# Shaping a minibinder against a bacterial hemerythrin domain

A tryptophan, flanked by aspartates along its helix, marks the binding site on this hemerythrin domain-containing protein from Streptomyces hydrogenans. Every structure and binding outcome described here comes from computation rather than experiment.

Target sequence: MDAIVLLREDHKTVEKLFKRFEKTGDEDTAERRRIADEVIEELTVHAWIEEHHAVVWMLSELKTMDASHERFKAKMSVLMEQVRHHVEEEQDWLPDVRRAMGRNRLQEFGAQLEGAKGRTPRDPLKVPSAASK

Starting binder, 74 residues: SKLARAVIKFLSYLLRYLERRPGEFGSSEFLKALYLLRSMLAAERESDGPSPEERREFEELIRAADRRIARVEQ

In silico complex, binder last:
């Protein structure tokens, strides 16, 4: 209900993409390319926020790397591990956000955004992907 | 401070959340969310917790929010 839910939903979206990748085989190069493109799109916000140069570098390499390249799978694996660790670290500072900003303001922002999504929601009214819940 | 850093990270995330989804919200609701985010940034900038460097980071985020608001109102 509050704005922290948005961050949590973004984490779920990225994790679903990672799990889709882990289900692919080496011959699924088109699917792997699609997954990598979606991951790059989702992570641009997170990578910029944290100034994690290693993550930004890996995203730029993956953007232009052929999905059949032997290093592609290994680089995706390293990226997934780094992101999963980063997501865990974000959970550590979320209580500080609640303390500093207060529940009411976080709920107000979340409610405002829920009202906006009710008219043009991100997933329920758009064509969902196959990985969508 | 630790609290100010956490708030900067989170409000920066919210700003980017809005920036990457301009077509998913109606213009008036999107503007309301941007104005609310701007007010949260301003309140935290004026609080007792931020260092001078952290206040400058809040200022940068406020300027980014204002640029986005201007684009939506255009």
């Amino acid at each position: 209900m509050d704005a922290i839910v948005l961050l949590r939903e973004d984490h779920k979206t990225v994790e679903k993409l990672f799990k889709r990748f882990e289900k692919t085989g080496d011959e699924d190069t088109a699917e792997r390319r699609r997954i990598a493109d979606e991951v790059i799109e989702e992570l641009t916000v997170h990578a910029w926020i944290e100034e994690h140069h290693a993550v930004v570098w890996m995203l730029s390499e993956l953007k232009t790397m052929d999905a059949s390249h032997e290093r592609f799978k290994a680089k995706m694996s390293v990226l997934m591990e780094q992101v999963r660790h980063h997501v865990e670290e974000e959970q550590d500072w979320l209580p500080d956000v609640r303390r500093a900003m207060g529940r009411n303001r976080l709920q107000e922002f979340g409610a405002q955004l829920e009202g906006a999504k009710g008219r043009t929601p991100r997933d329920p009214l758009k064509v969902p992907s196959a990985a969508s819940k | 401070s630790k609290l100010a850093r956490a708030v900067i990270k989170f409000l920066s995330y919210l700003l980017r959340y809005l920036e990457r989804r301009p077509g998913e919200f109606g213009s008036s609701e999107f503007l309301k969310a941007l104005y609310l985010l701007r007010s949260m940034l301003a309140a935290e900038r004026e609080s007792d917790g931020p260092s001078p460097e952290e206040r400058r980071e809040f200022e940068e985020l406020i300027r980014a929010a204002d640029r986005r608001i201007a684009r939506v109102e255009q």

That tryptophan, target Trp93, lies against the binder's first helix, while the second helix meets the target around Phe109. Mutations always refer to the binder, and the residues they contact belong to the target. Each mutant is built on the best design so far and compared with it.

## Mutant 1: p.Arg20Phe, p.Glu29Tyr and p.Lys32Val

Three charged residues are replaced together. Arg20 forms salt bridges with Asp10 and Glu42, Glu29 pairs with Arg119, and Lys32 rests against Gln112. With these mutations, predicted affinity falls, and the starting design stays. The mutant cannot be placed reliably on the target. Lost charge pairing is a plausible cause, but no single mutation can be blamed.

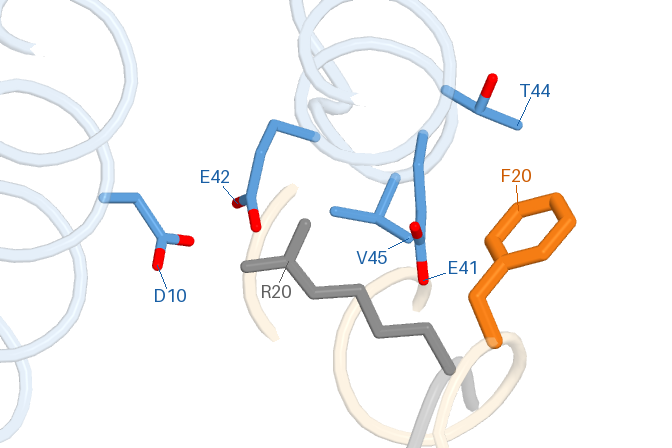
The p.Arg20Phe site near target Asp10, Glu42 and Val45, with the old side chain gray, the new one orange and target residues blue. The close-ups each come from a single predicted structure, whose polar contacts are dashed; a bond that most other predictions lack is treated as absent in the text.

## Mutant 2: p.Tyr17Lys

Tyr17, in the first helix, lies against Leu6 and Leu113. The p.Tyr17Lys mutation strengthens predicted binding and is carried forward. The lysine forms a salt bridge with Asp10, and binder Arg16 gains another with Glu50. Charge pairing apparently suits this position better than aromatic packing.

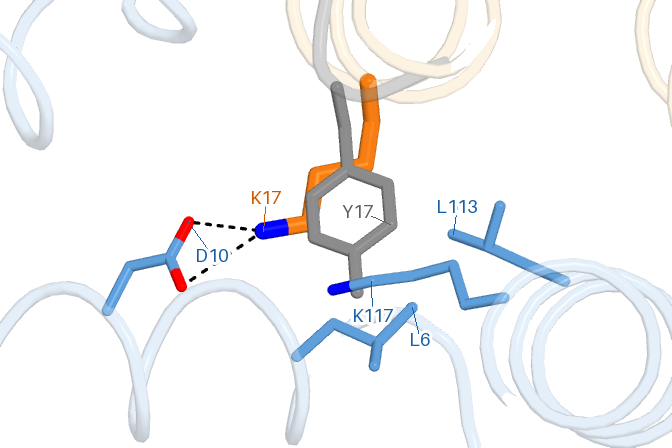
Position 17 with p.Tyr17Lys, among target Leu6, Asp10, Leu113 and Lys117.

## Mutant 3: p.Lys2Arg

Lys2, at the start of the first helix, has no persistent partner. Computed affinity following p.Lys2Arg decreases, so lysine stays. The arginine only grazes Asp92, Trp93 and Asp96. The charge is conserved, and these contacts do not explain the loss.

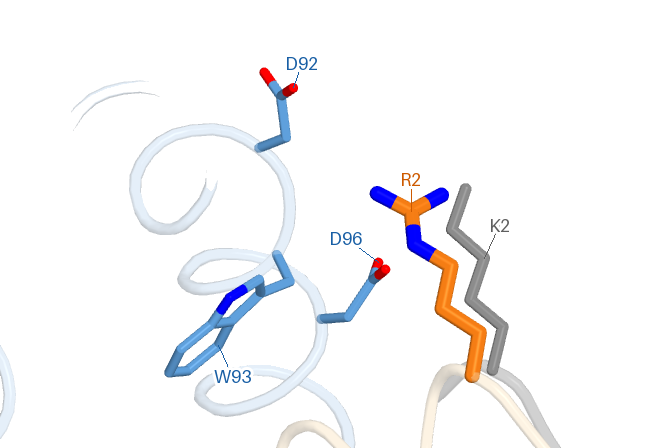
The p.Lys2Arg mutation beside target Asp92, Trp93 and Asp96.

## Mutant 4: p.Phe10Leu

Phe10 projects from the first helix into a hydrophobic pocket formed by Ala3, Ile4, Leu7, Trp93, Leu94, Val97, Met101 and Leu106. The p.Phe10Leu mutant's modelled grip is looser than before, and it is set aside. Leucine keeps only the contact with Ile4, suggesting that it is too small to fill the pocket.

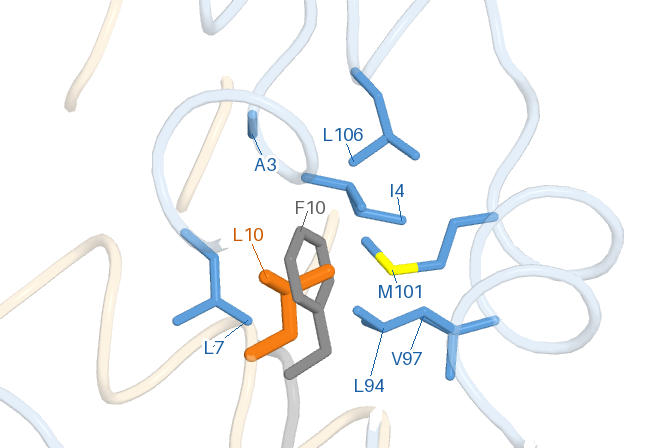
The p.Phe10Leu mutation amid target Ile4, Leu7, Leu94, Val97 and Leu106.

## Mutant 5: p.Tyr13Phe

One turn along, Tyr13 hydrogen-bonds to Asp10 and nestles against Leu7, Val45 and His46. Once p.Tyr13Phe is introduced, the binder is predicted to bind about as before, and tyrosine is retained. Phenylalanine loses the hydrogen bond but keeps the packing and adds Leu6. The ring probably matters more than the hydroxyl.

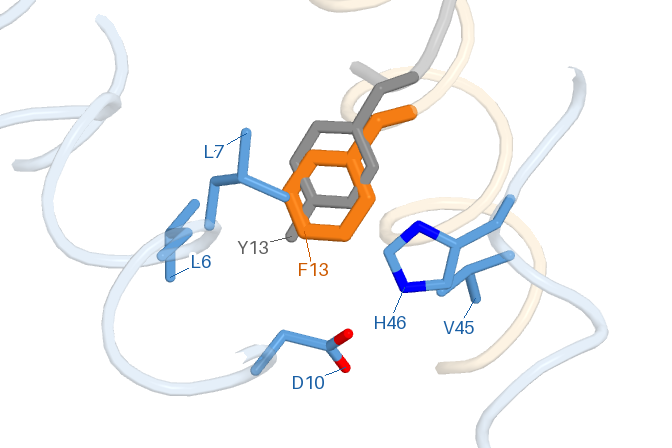
The p.Tyr13Phe mutation with target Leu6, Leu7, Asp10, Val45 and His46.

## Mutant 6: p.Arg16Thr

Arg16, in the first helix, stretches across Val45 and Ala47 and pairs with Glu50. With p.Arg16Thr, expected affinity falls, and the mutation is dropped. Threonine touches only Val45, which binder Tyr13 now loses. A short, neutral side chain presumably cannot replace arginine's reach and charge.

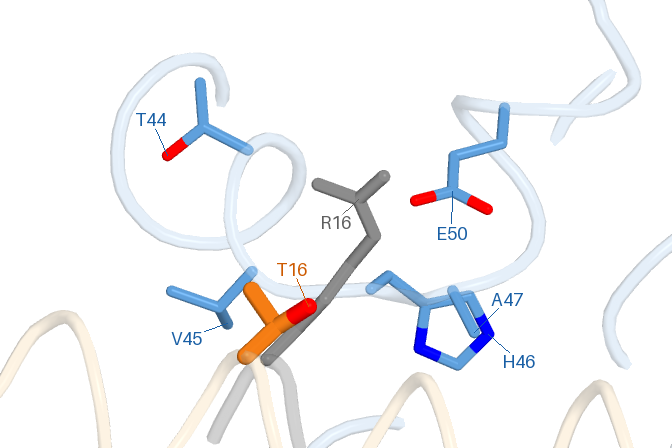
The p.Arg16Thr mutation facing target Val45, Ala47 and Glu50.

## Mutant 7: p.Leu36Glu

Leu36, in the second helix, leans on Glu108 and Phe109. The p.Leu36Glu mutation weakens predicted binding and is not kept. The glutamate still meets Phe109 but brings its negative charge close to Glu108. Repulsion and a poorer hydrophobic match probably both contribute.

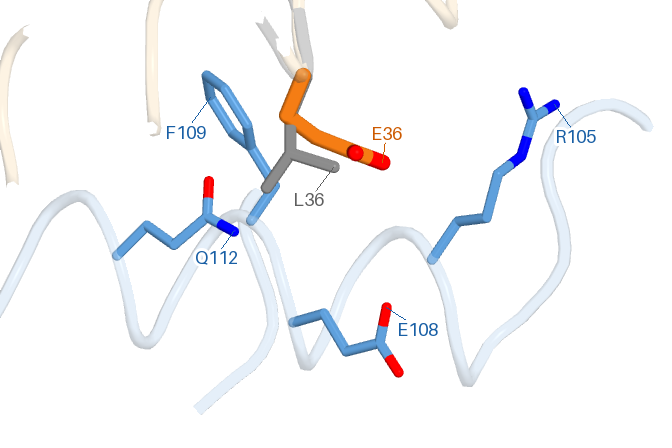
Position 36 with p.Leu36Glu, near target Glu108 and Phe109.

## Mutant 8: p.Glu44Met

Farther along the second helix, Glu44 forms a salt bridge with Arg105. Computed affinity following p.Glu44Met is roughly maintained, and the best design so far stands. Methionine gives up the bridge and settles against Met101, while binder Phe10 loses its contact there. The gains and losses may cancel.

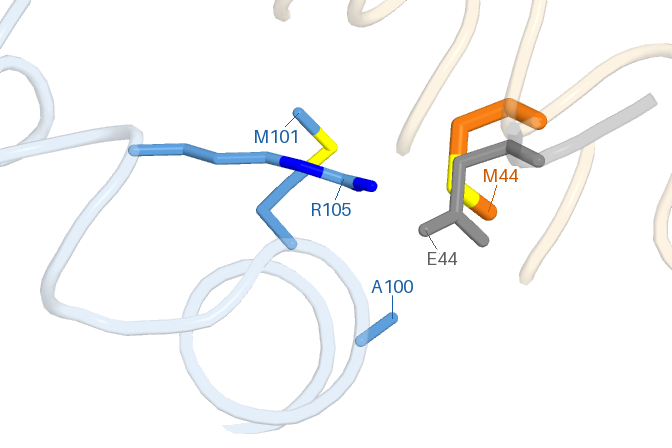
The p.Glu44Met mutation beside target Ala100, Met101 and Arg105.

## Mutant 9: p.Lys17Tyr, p.Met40Leu and p.Arg45Met

Lys17 pairs with Asp10. In the second helix, Met40 covers Met101, Arg105 and Phe109, while Arg45 has no lasting target contact. This mutant's predicted grip is far looser than before, and all three mutations are discarded.

Tyr17 trades the salt bridge for contact with Leu113 and a hydrogen bond to Lys117. Leu40 misses Phe109, and Met45 stays clear of the target. Reversing the gain of mutant 2 probably contributes, though the effects cannot be separated here.

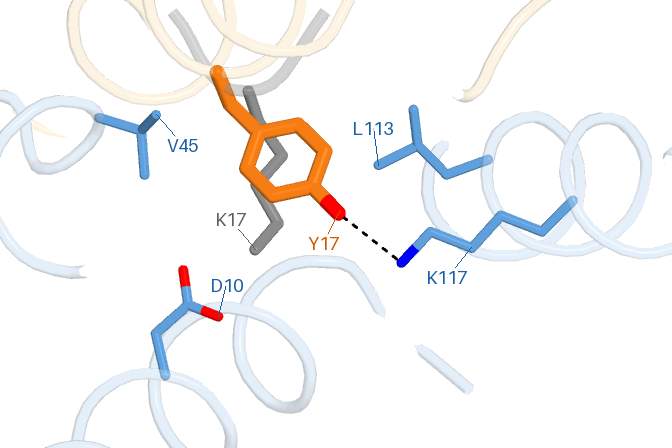
The p.Lys17Tyr site with target Asp10, Val45, Leu113 and Lys117.

## Mutant 10: p.Glu29Asp

Glu29, early in the second helix, touches Gln112 and Ala116 and pairs with Arg119. Once shortened by p.Glu29Asp, the binder is expected to bind more loosely, so glutamate stays. Aspartate keeps only the Ala116 contact. Having the same charge seems insufficient when the side chain is one methylene shorter.

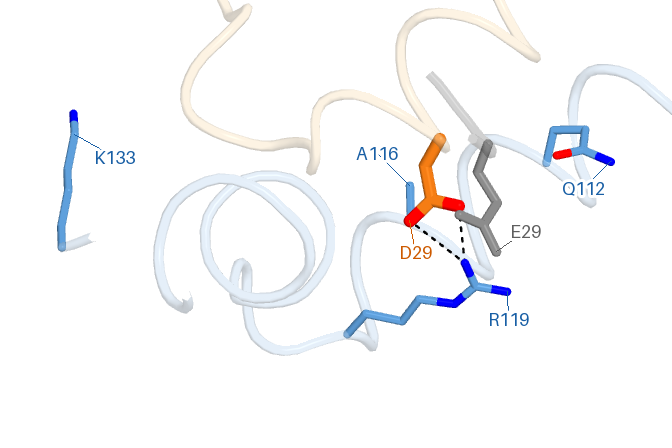
The p.Glu29Asp mutation near target Gln112, Ala116 and Arg119.

## Mutant 11: p.Ala33Thr

Ala33, in the second helix, sits against Phe109. With p.Ala33Thr, predicted affinity falls, and alanine is retained. Threonine keeps that contact and hydrogen-bonds to Gln112, as binder Glu29 now does, while binder Lys32 loses touch with Gln112. The contacts offer no clear explanation, and added hydrogen bonds evidently need not improve a design.

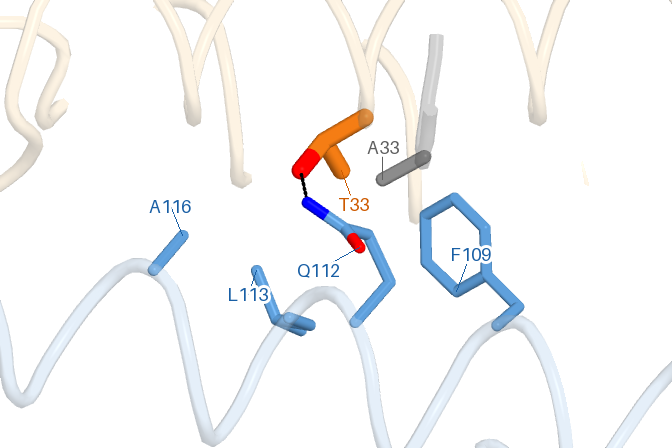
The p.Ala33Thr mutation with target Phe109, Gln112 and Leu113.

## Mutant 12: p.Phe10Trp

Phe10 still occupies the pocket lined by Ile4, Leu7, Trp93, Val97 and their neighbours. The p.Phe10Trp mutation greatly weakens predicted binding and is rejected. No dependable arrangement of the complex emerges. Taken with the leucine result, this suggests a pocket that fits a phenyl ring and has little room for an indole.

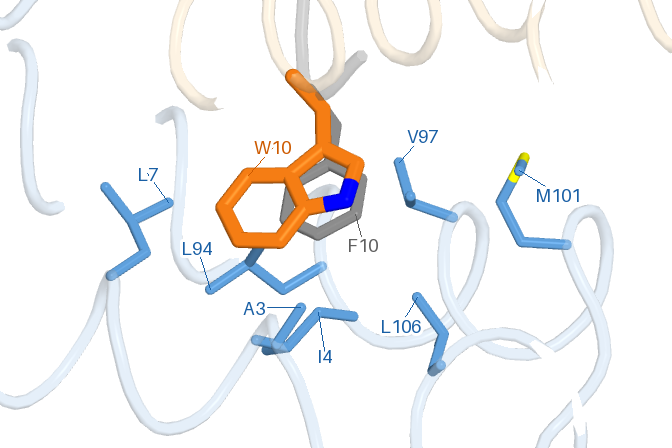
The p.Phe10Trp site among target Ile4, Leu7, Leu94, Val97 and Leu106.

## Mutant 13: p.Leu14Phe

Leu14, in the first helix, touches Ala3 and Phe109. Modelled affinity following p.Leu14Phe increases, and this mutant becomes the best design so far. The ring keeps both partners and also reaches Leu7 and Leu113, probably filling space that leucine leaves open. Elsewhere, binder Lys2 gains a salt bridge with Asp96, while binder Leu18, Glu29 and Lys32 give up some packing.

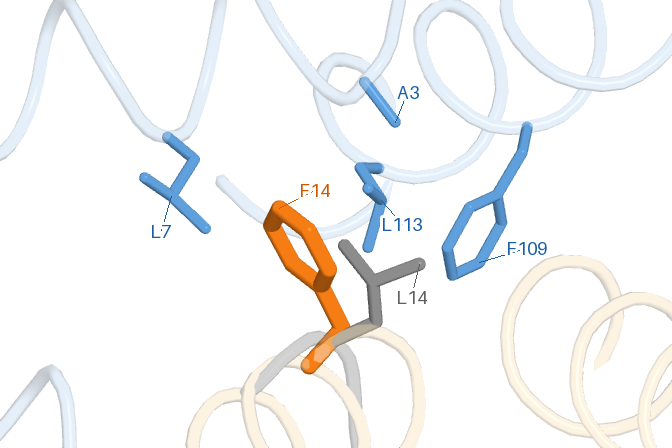
The p.Leu14Phe mutation between target Ala3, Leu7, Phe109 and Leu113.

## Mutant 14: p.Phe14Met

Phe14 now spans Ala3, Leu7, Phe109 and Leu113. The p.Phe14Met mutant's computed grip is looser than before, so phenylalanine stays. Methionine, like the original leucine, reaches only Ala3 and Phe109. Both results suggest that this surface needs the breadth of a ring as well as hydrophobicity.

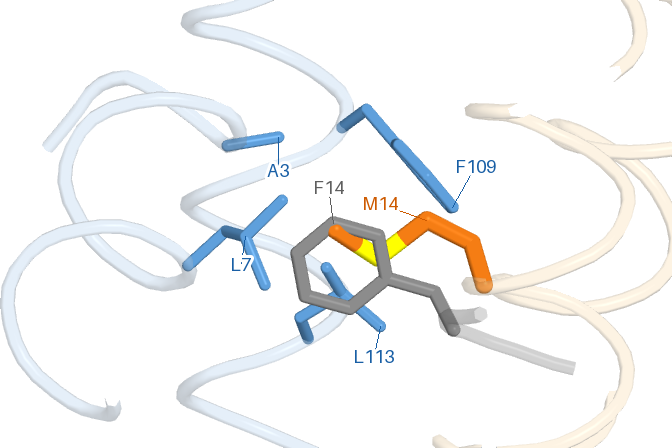
Position 14 with p.Phe14Met, facing target Ala3, Leu7, Phe109 and Leu113.

## Mutant 15: p.Leu18Ile

Leu18, late in the first helix, rests on Leu113. Once it carries p.Leu18Ile, the binder is predicted to bind more loosely, and leucine is kept. Isoleucine still touches Leu113, so lost contact is not the explanation. Its branch near the backbone may suit the helix less well.

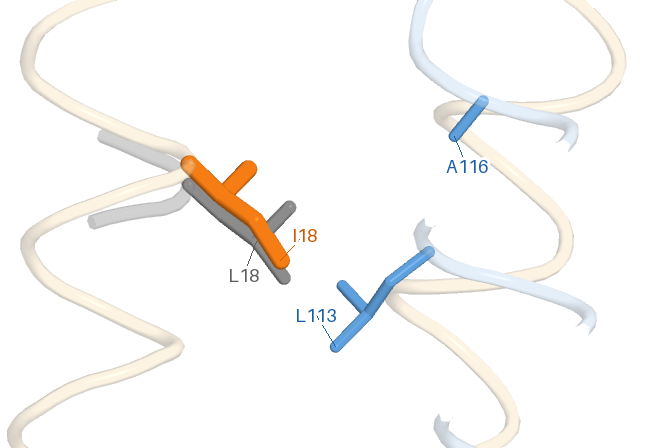
The p.Leu18Ile mutation beside target Leu113 and Ala116.

## Mutant 16: p.Lys32Gly

Lys32, in the second helix, now only brushes Gln112. With p.Lys32Gly, expected affinity falls, and the mutation is dropped. Glycine has similarly marginal contact, and binder Leu3 loses touch with Arg99. The cost may lie within the binder, since glycine tends to destabilize helices.

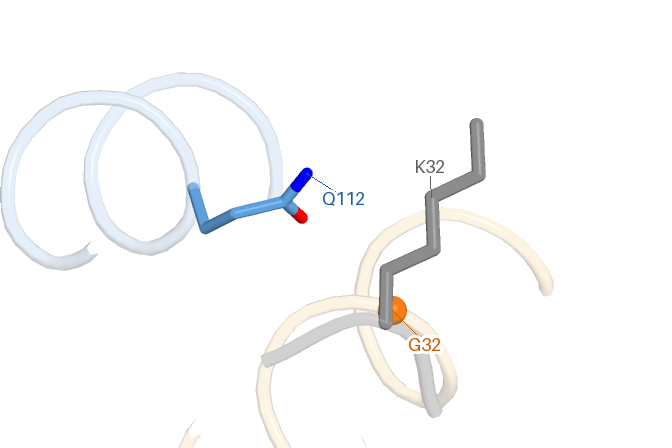
The p.Lys32Gly mutation opposite target Gln112.

## Mutant 17: p.Lys2Arg, p.Phe25Tyr and p.Ala33Thr

At this stage Lys2 pairs with Asp96, Phe25 in the loop between the first two helices lies against Ala116 and Lys117, and Ala33 touches Gln112. Together, the three mutations strengthen predicted binding, and all are carried forward.

Arg2 preserves the salt bridge, and Tyr25 merely skims Arg119. Thr33 meets Leu113 and hydrogen-bonds to Gln112, with which binder Glu29 also gains hydrogen bonds. No one mutation can take the credit. Both p.Lys2Arg and p.Ala33Thr were unfavorable alone, before Phe14 was present, so their effects may depend on the surrounding sequence.

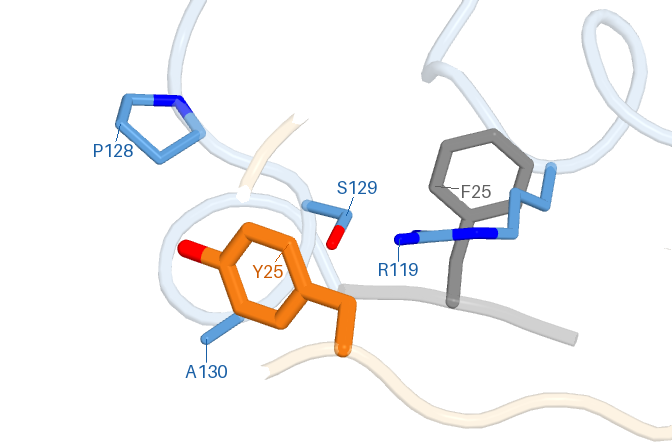
The p.Phe25Tyr site near target Arg119, Pro128, Ser129 and Ala130, with the old binder laid onto the new pose.

## Mutant 18: p.Lys17Trp

Lys17 pairs with Asp10 but also lies near the like charge of Lys117. Predicted affinity following p.Lys17Trp decreases, so lysine remains. Tryptophan spreads over Leu113, Ala116 and Lys117, but the salt bridge disappears, as do the hydrogen bonds from binder Glu29 to Gln112. As with tyrosine, aromatic packing seems a poor exchange for pairing with Asp10.

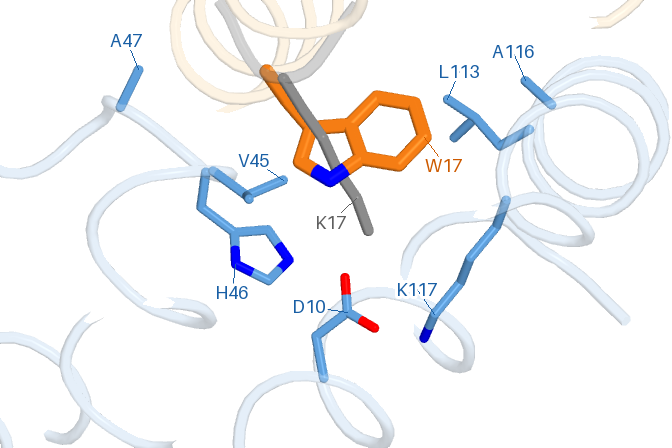
The p.Lys17Trp mutation among target Asp10, Leu113, Ala116 and Lys117.

## Mutant 19: p.Met40Leu

Met40 lies across Met101 and Phe109. The p.Met40Leu mutant's modelled grip is about as tight as before, and methionine is retained. Leucine keeps both contacts and adds Arg105, while binder Arg20 loses a salt bridge with Glu50. Either hydrophobic side chain appears to serve, which hints that this mutation is not the main problem in mutant 9.

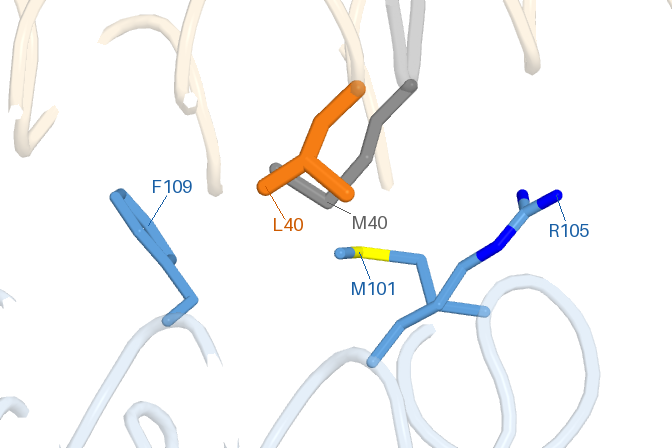
The p.Met40Leu mutation against target Met101, Arg105 and Phe109.

## What the target wants from a binder

The best design overall is mutant 17, which carries p.Lys2Arg, p.Leu14Phe, p.Tyr17Lys, p.Phe25Tyr and p.Ala33Thr. It is predicted to bind far better than the starting design, with a confidently modelled interface.

Final binder: SRLARAVIKFLSYFLRKLERRPGEYGSSEFLKTLYLLRSMLAAERESDGPSPEERREFEELIRAADRRIARVEQ

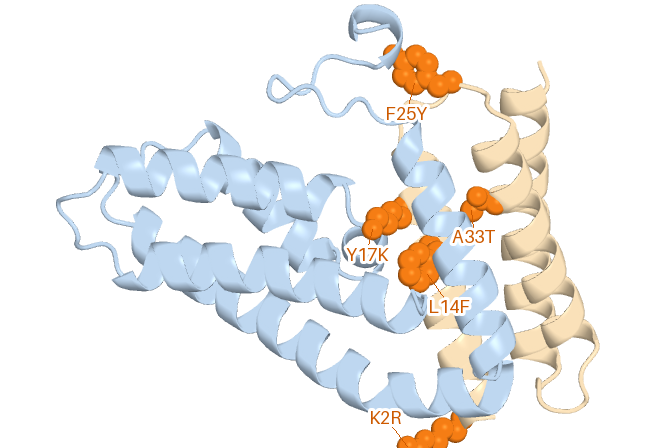
The final complex, with the target pale blue, the binder pale orange and side chains that differ from the start shown as orange spheres.

The predictions favor a hydrophobic core built on two binder phenylalanines. Phe10 fills the pocket by target Trp93, where leucine seems too small and tryptophan too large. Phe14 spans target Ala3, Leu7, Phe109 and Leu113 better than leucine or methionine does. Around them, binder position 13 accepts tyrosine or phenylalanine, position 40 accepts methionine or leucine, and leucine is preferred at 18 and 36.

Beside this core, the predictions favor long, charged side chains: binder Lys17 for target Asp10, binder Arg16 for target Glu50, and binder Glu29 near target Gln112 and Arg119. Binder Arg2, Tyr25 and Thr33 are supported only as a set.

They disfavor shortening binder residues 16 or 29, aromatic rings at 17, a negative charge facing target Glu108, and glycine at helical position 32, even though that position scarcely meets the target.